The target is a polysaccharide deacetylase family protein from Brevibacillus choshinensis.

Target sequence: MNLSYKTDESVLSVEMFEKQMKYLHDNDFHVLSLDELQAFIKGQKKVPPRSVVITFDDGYKSNLIYAYPILQKYGYQATMFVITHMLPTSPQPFNANKLTMVSFAEMQQVRDVFSFQSHTDNMHKKKGAAPYLIAMPEQDVKNDLLRSKQMVHARFFAYPYGMYNSRVVRLLRETGYEMAFTTNRAYARQTLDVYRIPRFSIYRSTTMKAFTEIVTGQYK

Starting binder sequence: MRRRDRDDDEDDEEFLKRLRRYVKAFLEVQKLILEFMKRKKKLKGEEVEELKEELREELRRHFARSGFWSPKQVERWVKLELSAVR

Predicted structure:
């Protein structure tokens, strides 16, 4: 079970996130790293029932302020898929009215909870309706993927907007990415295609009822 | 192994109070840094350094008051957040 926390706004609901993590803890959920998920998909590891993976997209500093202390309390690990070109070297002041990115310096202070993986270097953009990954020349996409991989030592990737095609999948494979995550709402199973791993998006508006139905396999 | 710095006797209400202090402290630090960045534009180098030392002490006070970090962690976070004003 892979969760993608969507922080569409600069403010995460701290109380709702705490309730969700408390629910996982009180109901004996197992929170997995992406390395553990990879081993499961490859048939190298079995996972118990009620196993979840927690992910965040974009690399917002709000996750540092609001999600980190809660995840740390429960001893949970999570992954941020970051847009590496947008990350400053040093901290930027957080303002609740702005989308502020985590810095490379701050990453070092939160590694007991967060790992960081690729959400492109500079291709979280659209040209009209088409994502840059699909619309831009192949060599530009390949260079972007390689740069992002270098900047955070990425092995795993999340597609901007959840959008991909066969070319992007091939380029991820050729540049050495080992798994890639979509936004298709489905439960992860042992599958042959590690470049199309589904996730359930969790929004600020997601109720506790919807959350519990998702993590227990009851959501439709 | 999933419990690191957590007090086993801390109940949910005590944790929520501590969490609120953590969030408040972090947000106050961000406000102070933003105010410093605006004020330093009107100051000369020596005045900027004096104001920066006042900022450092204020940041230390806010991080320490939260009760979330050890003294060593407070110093690391103060140093880290001050690098934003370079």
């Amino acid at each position: 079970m892979n969760l993608s926390y969507k922080t569409d706004e600069s403010v995460l609901s701290v109380e709702m996130f705490e309730k969700q993590m408390k629910y996982l803890h009180d109901n004996d959920f197992h929170v997995l790293s992406l390395d553990e998920l990879q081993a499961f998909i490859k048939g190298q590891k079995k996972v118990p029932p009620r196993s979840v993976v927690i992910t965040f997209d974009d690399g917002y500093k709000s996750n540092l302020i609001y999600a980190y202390p809660i995840l740390q309390k429960y001893g949970y690990q999570a992954t941020m898929f970051v847009i590496t070109h947008m990350l400053p070297t040093s901290p930027q002041p957080f303002n609740a009215n702005k989308l502020t990115m985590v810095s490379f310096a701050e990453m070092q202070q939160v590694r007991d909870v967060f790992s960081f993986q690729s959400h492109t270097d500079n291709m979280h953009k659209k040209k009209g309706a088409a994502p840059y990954l699909i619309a831009m020349p192949e060599q530009d996409v390949k260079n972007d993927l390689l740069r992002s991989k270098q900047m955070v030592h990425a092995r795993f990737f999340a597609y901007p907007y959840g959008m991909y095609n066969s070319r992007v999948v091939r380029l991820l494979r050729e540049t050495g990415y080992e798994m890639a995550f979509t936004t298709n709402r489905a439960y992860a199973r042992q599958t042959l295609d590690v470049y199309r791993i589904p996730r359930f998006s969790i929004y600020r508006s997601t109720t506790m009822k919807a959350f519990t139905e998702i993590v227990t396999g009851q959501y439709k | 192994m999933r419990r690191r710095d957590r007090d086993d006797d801390e109940d949910d209400e005590e944790f929520l109070k501590r969490l609120r202090r953590y969030v408040k402290a972090f947000l106050e630090v961000q406000k102070l840094i933003l105010e410093f960045m605006k004020r330093k534009k009107k100051l000369k180098g020596e005045e900027v350094e004096e104001l920066k030392e006042e900022l450092r002490e204020e940041l230390r006070r806010h991080f320490a008051r939260s009760g979330f970090w050890s003294p060593k962690q407070v110093e690391r976070w103060v140093k880290l957040e001050l690098s934003a004003v370079r």

All structures and effects described here were computed with a structural model and remain unverified by experiment.

The first variant was Q30N, in the binder's first helix. Gln30 packed on the target's Phe94 and hydrogen-bonded to both its backbone and Lys61. The prediction was that Q30N weakened binding relative to the starting design, which remained the template. Asn30 kept the Phe94 contacts and touched the target's Pro93, but lost Lys61, probably because it is one methylene shorter.

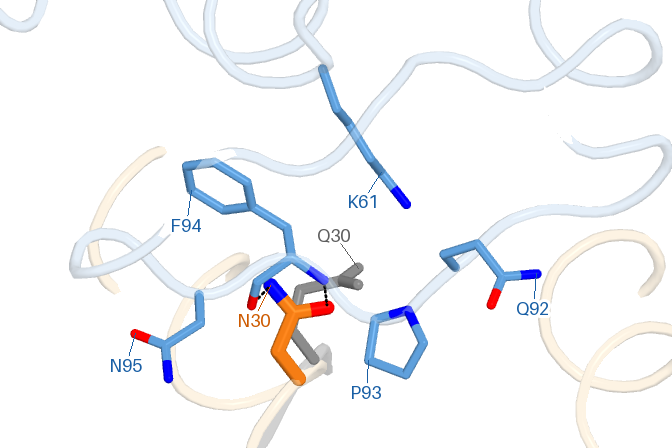
Q30N near the target's Lys61, Pro93 and Phe94, with the old side chain gray, the new one orange and target residues blue. The close-ups each come from a single predicted structure, whose polar contacts are dashed; the discussion ignores those that don't recur across predictions.

R3Y replaced an arginine in the binder's N-terminal loop that had no steady contact with the target. The modelled interface was worse than the template's. Tyr3 only grazed the target's Lys73, and the contacts did not explain the decline.

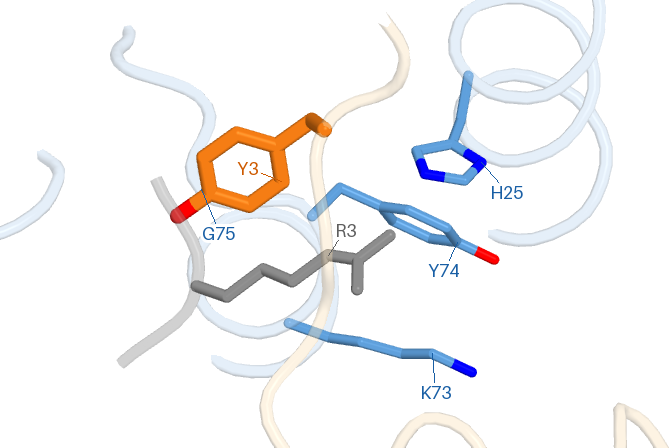
R3Y near the target's Lys73 and Tyr74, with the old binder laid onto the new pose.

Y22A removed a first-helix ring that packed on the target's Ile65 and Pro69 and hydrogen-bonded to the backbone of Leu64. Set against the template, this variant was predicted to be a much weaker binder. The model could not place it with confidence. Alanine offers neither a broad face nor a hydroxyl, so an anchor had probably been lost.

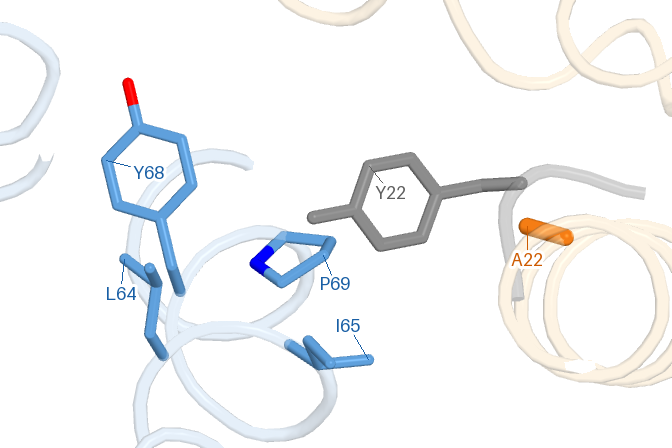
Y22A beside the target's Leu64, Ile65, Tyr68 and Pro69.

F15L+I33L changed two first-helix residues: Phe15 lay against the target's Glu18 and Lys73, and Ile33 against Pro93. With both in place, the target was predicted to be engaged about as well as before, and the template was kept. Leu15 retained only Lys73, while Leu33 still covered Pro93. Leucine apparently supplied enough nonpolar surface at both sites.

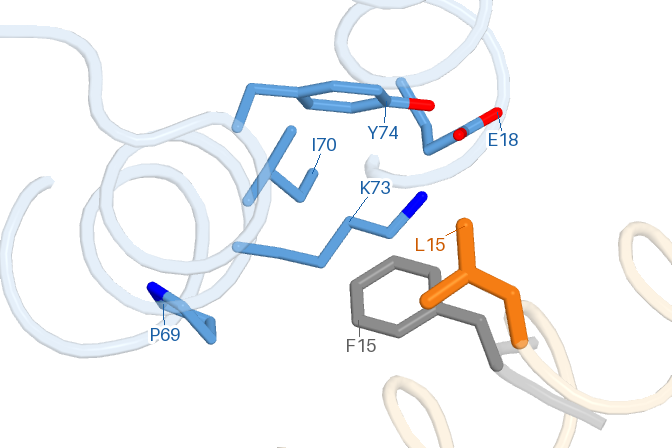
F15L near the target's Glu18 and Lys73.

R2H+L34V+E81L+A84V spanned the binder. Arg2, in the N-terminal loop, made no lasting contact, and first-helix Leu34 rested on the target's Pro93. In the third helix, Glu81 formed a salt bridge with the target's Lys61 while lying near its like-charged Glu106, and Ala84 touched Pro91. Together, the replacements were a large predicted setback for binding. No reliable pose emerged. Lost charge pairing or a poorer fit against the prolines could have contributed, but the effects could not be separated.

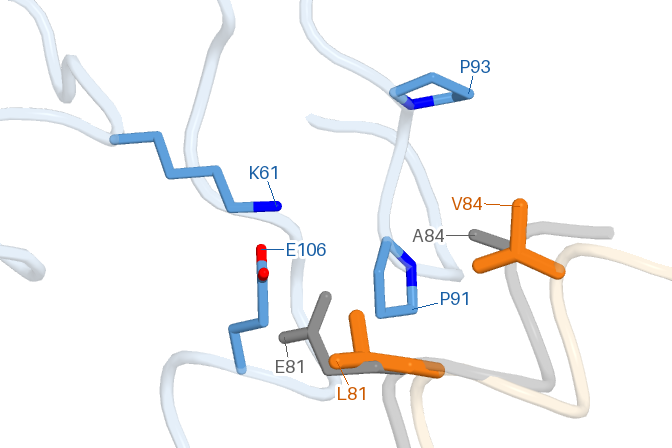
E81L+A84V near the target's Lys61, Pro91, Pro93 and Glu106.

V23I added one carbon to a first-helix residue that packed on the target's Tyr66. The model suggested that V23I strengthened binding, and it became the template. Ile23 kept Tyr66 and reached the target's Val14, while the binder's Leu27 gained the target's Ile65. The longer side chain likely filled this hydrophobic patch more completely.

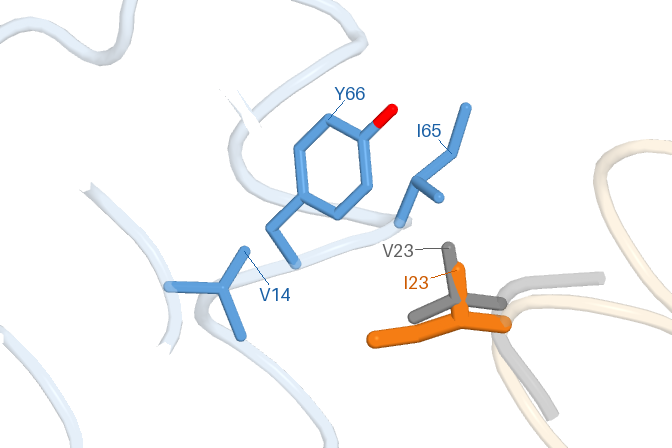
V23I among the target's Val14, Ile65 and Tyr66.

L19V+L80V shortened two leucines. First-helix Leu19 contacted the target's Pro69 and Ile70, and third-helix Leu80 its Pro91, Ala105 and Glu106. The computed interface was better than the template's, and both replacements were carried forward. The valines kept all those partners. Val80 also touched the target's Gln109, and the binder's Tyr22 and Glu81 gained the target's Tyr68 and Pro91, respectively. Less bulk may have let the helices settle closer, though neither replacement was tested alone.

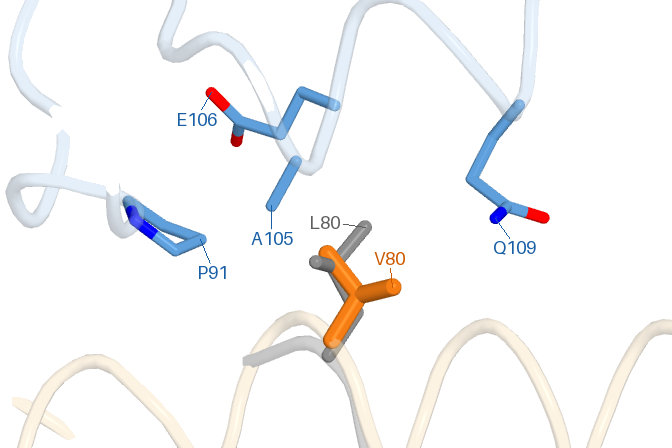
L80V beside the target's Pro91, Ala105, Glu106 and Gln109.

F15L+F26L+M37L+V80W combined three first-helix replacements with one in the third helix. Phe15 had touched the target's Lys73, Phe26 its Leu64 and Ile65, Met37 its Pro93, and Val80 the site between Pro91 and Gln109. This variant was expected to bind far more weakly than the template. Its position on the target was unresolved. Tryptophan may have overfilled a site that suited valine, although losing the Phe26 ring was another candidate.

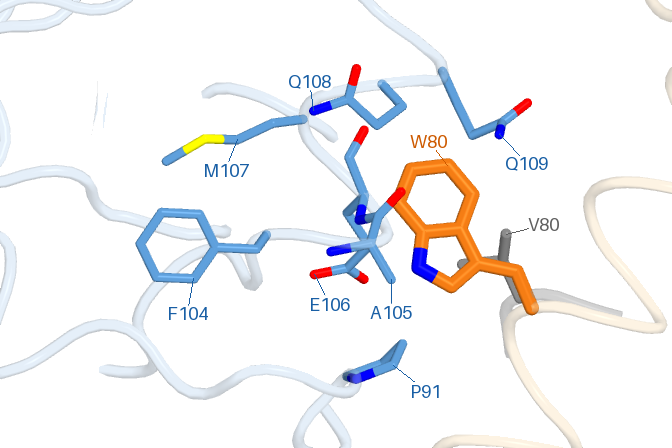
V80W near the target's Pro91, Ala105, Glu106 and Gln109, with the variant laid onto the earlier design's pose.

Y22V put a small branched residue in place of the binder's tyrosine, which now packed on the target's Ile65, Tyr68 and Pro69 and still bonded to the Leu64 backbone. With Y22V, modelled engagement of the target was far worse than the template's. Val22 reached only Pro69, and the binder's Val80 and Glu81 both lost the target's Pro91. Hydrophobicity alone seemed unable to substitute for the tyrosine.

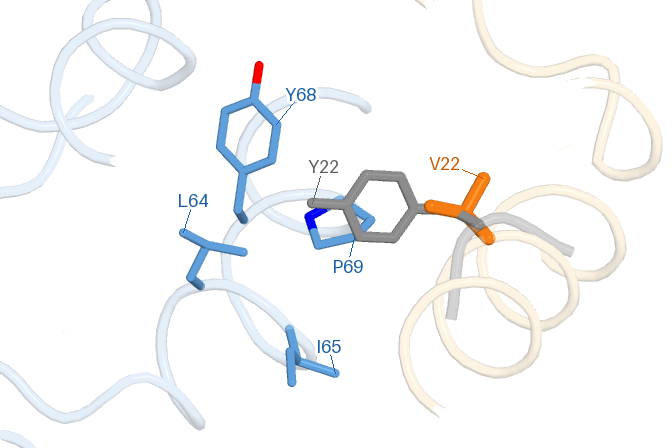
Y22V beside the target's Leu64, Ile65, Tyr68 and Pro69.

R4P+R76N removed two binder arginines. Arg4, in the N-terminal loop, had no stable partner, and third-helix Arg76 merely brushed the target's Gln109. The pair was a predicted setback for binding. Neither new residue gained a contact, but the binder's Glu81 lost its salt bridge to the target's Lys61, and its Arg6 approached the like-charged Lys22 of the target. Any cause was probably indirect.

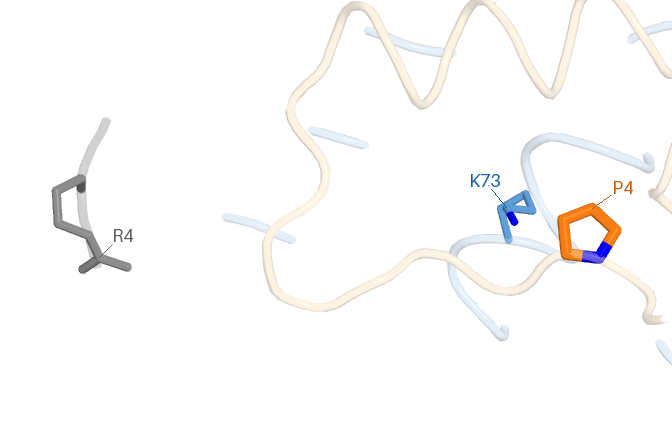
R4P and the target's Lys73, with the old binder laid onto the new pose.

M37Q+S83T altered first-helix Met37, which packed on the target's Pro93, and third-helix Ser83, which skimmed its Ser90 and Pro91. The prediction was that the pair greatly weakened binding. Thr83 hydrogen-bonded to Ser90, but Gln37 hardly reached Pro93, the binder's Ile33 lost that proline, and the Lys61 salt bridge disappeared. A polar amide was plausibly a poor cover for the nonpolar proline ring.

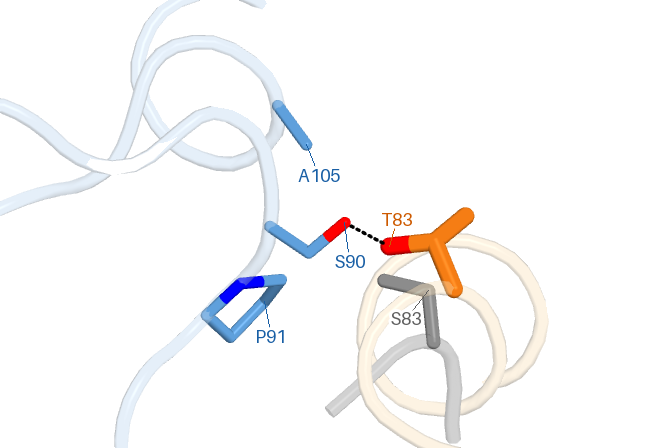
S83T near the target's Ser90, Pro91 and Ala105.

L16W+Y22L+R76L+V80E affected the binder's first and third helices. Leu16 and Arg76 had only marginal contact with the target's Glu18 and Gln109, respectively. Tyr22 held the target's Leu64 to Pro69 stretch, and Val80 sat against its Ala105 and Glu106. The predicted interface was far worse than the template's. No dependable pose was found. Losing the tyrosine might have been enough, and Glu80 would also have brought negative charge beside Glu106.

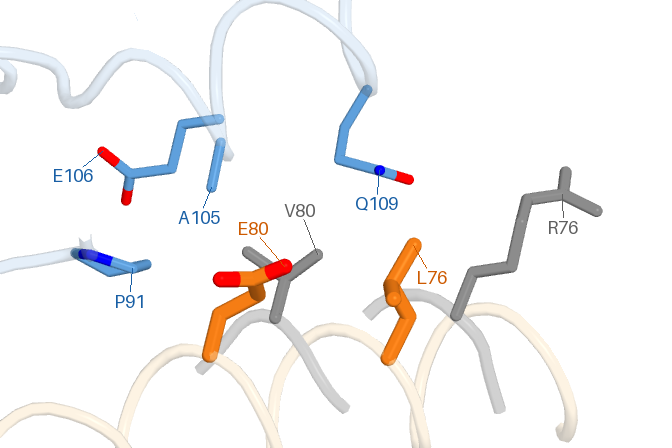
R76L+V80E near the target's Pro91, Ala105, Glu106 and Gln109.

Y22K offered a long, flexible, charged side chain where the binder's tyrosine met the target's Leu64, Ile65, Tyr68 and Pro69. Compared with the template, this variant was a much weaker binder in the model. Lys22 of the binder kept only Pro69 and made no hydrogen bond to Leu64. Length evidently could not stand in for a flat ring bearing a hydroxyl.

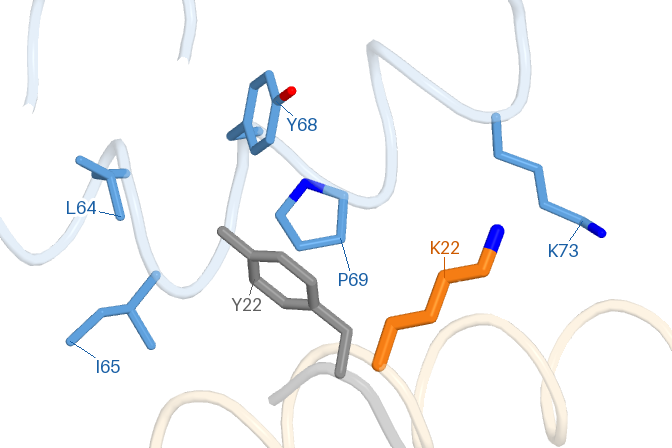
Y22K near the target's Leu64, Ile65, Tyr68 and Pro69.

F15W+W77T enlarged first-helix Phe15, which lay on the target's Lys73, and shrank third-helix Trp77, which covered its Leu64, Gln109 and Val110. With these in place, the target was predicted to be engaged far less well. Trp15 still met Lys73, whereas Thr77 retained just a glancing contact with Gln109. Loss of the indole's broad packing was the likelier cause, though it was not isolated.

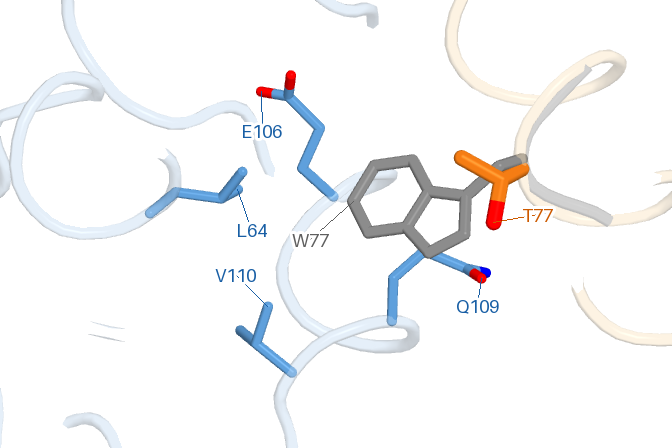
W77T beside the target's Leu64, Gln109 and Val110.

S83T was then introduced alone, at the third-helix serine that lightly touched the target's Ser90 and Pro91. It was a roughly neutral change for predicted binding and was not retained. Thr83 stayed marginal, which pointed to M37Q as the main liability in M37Q+S83T. The salt bridge to the target's Lys61 vanished here too, so its loss alone probably did not explain earlier declines.

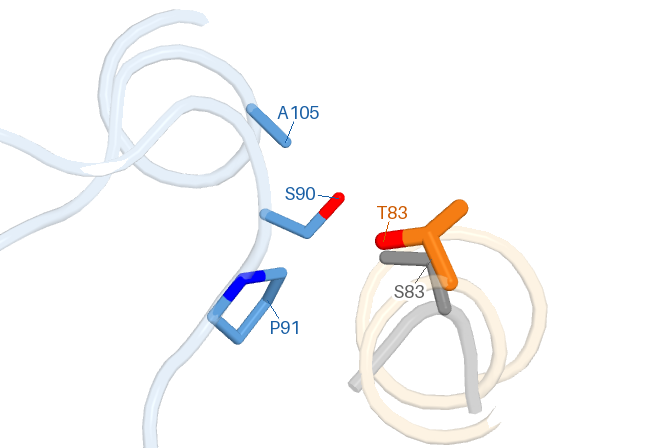
S83T beside the target's Ser90 and Pro91.

Y22A+H62A removed the binder's tyrosine from the target's Leu64 to Pro69 stretch, along with second-helix His62, which had no regular target contact. The model suggested that the pair weakened binding. Ala22 touched only Pro69, onto which the binder's Ile23 and Phe26 also packed. This may have partly compensated, but the template had changed since Y22A was first tried, so the milder loss could not be credited to H62A.

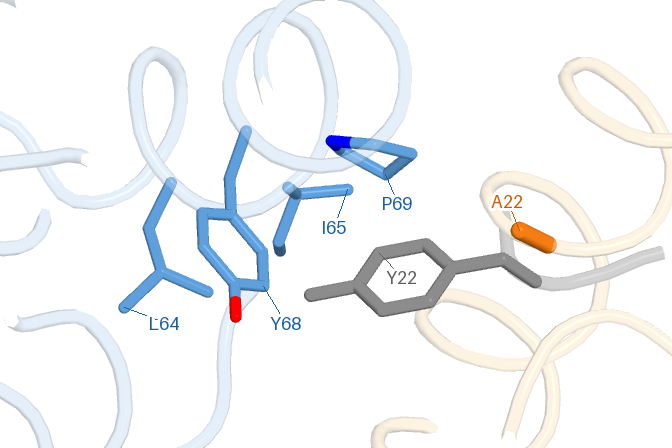
Y22A near the target's Leu64, Ile65, Tyr68 and Pro69.

L16D+I33L+S70T+R76N changed mostly peripheral binder positions. In the first helix, Leu16 grazed the target's Glu18 and Ile33 packed on its Pro93. Loop residue Ser70 had no steady partner, and third-helix Arg76 brushed the target's Gln109. The modelled interface was better than the template's, and all four were adopted. Asp16 formed a salt bridge with the target's Lys73 despite lying near Glu18, while the binder's Asp12 lost its bridge to the target's Lys22. The other three contacts were essentially unchanged. The new charge pair was a plausible, but unisolated, source of the gain.

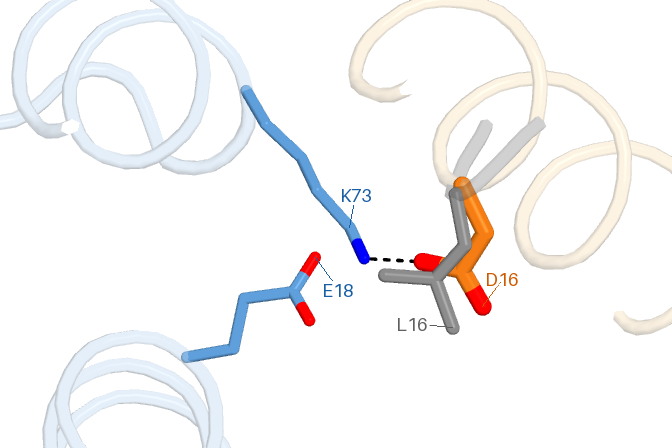
L16D near the target's Glu18 and Lys73.

N76F+E81K changed two third-helix residues. Asn76 scarcely met the target's Gln109, while Glu81 paired with its Lys61, packed on Pro91 and lay near Glu106. Against the template, this variant was predicted to be a far weaker binder. It could not be positioned reliably. Lys81 would have faced Lys61 with like charge, perhaps outweighing any attraction to Glu106, although Phe76 could also have contributed.

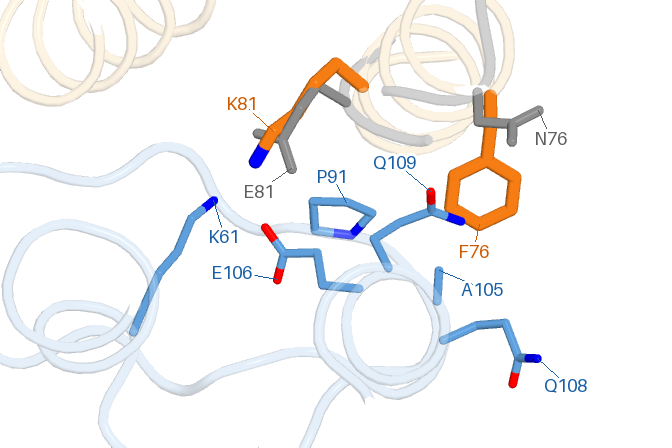
N76F+E81K near the target's Lys61, Glu106 and Gln109, with the variant laid onto the earlier design's pose.

The best design carried L16D+L19V+V23I+I33L+S70T+R76N+L80V. It was predicted to bind far better than the starting design, with a confidently modelled interface.

Final binder sequence: MRRRDRDDDEDDEEFDKRVRRYIKAFLEVQKLLLEFMKRKKKLKGEEVEELKEELREELRRHFARSGFWTPKQVENWVKVELSAVR

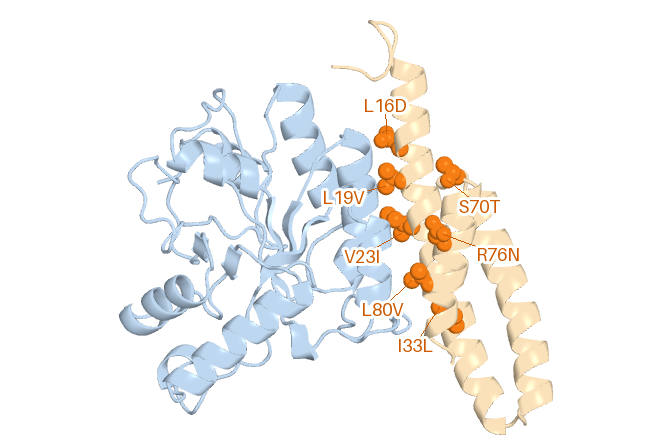
The final complex, with the target pale blue, the binder pale orange and side chains that differ from the start as orange spheres.

The predictions favored a binder anchored by Tyr22, with its ring on the target's Ile65, Tyr68 and Pro69 and a hydrogen bond to the Leu64 backbone. Every variant lacking it fared worse. Around it, they favored isoleucine at binder position 23 against the target's Tyr66 and, as a pair, compact valines at 19 and 80. Binder Gln30 was preferred to asparagine for bridging the target's Lys61 and Phe94.

Less direct evidence supported binder Trp77 over the target's Leu64 and Val110, Phe26 on its Leu64 and Ile65, and nonpolar side chains at 33, 34 and 37 covering its Pro93. Acidic residues at binder positions 16 and 81 complemented the target's Lys73 and Lys61. The replacements to avoid, judging mostly from combined variants, were those that shrank the aromatic anchors, made position 37 polar, put bulk or negative charge at 80, or removed the acid at 81.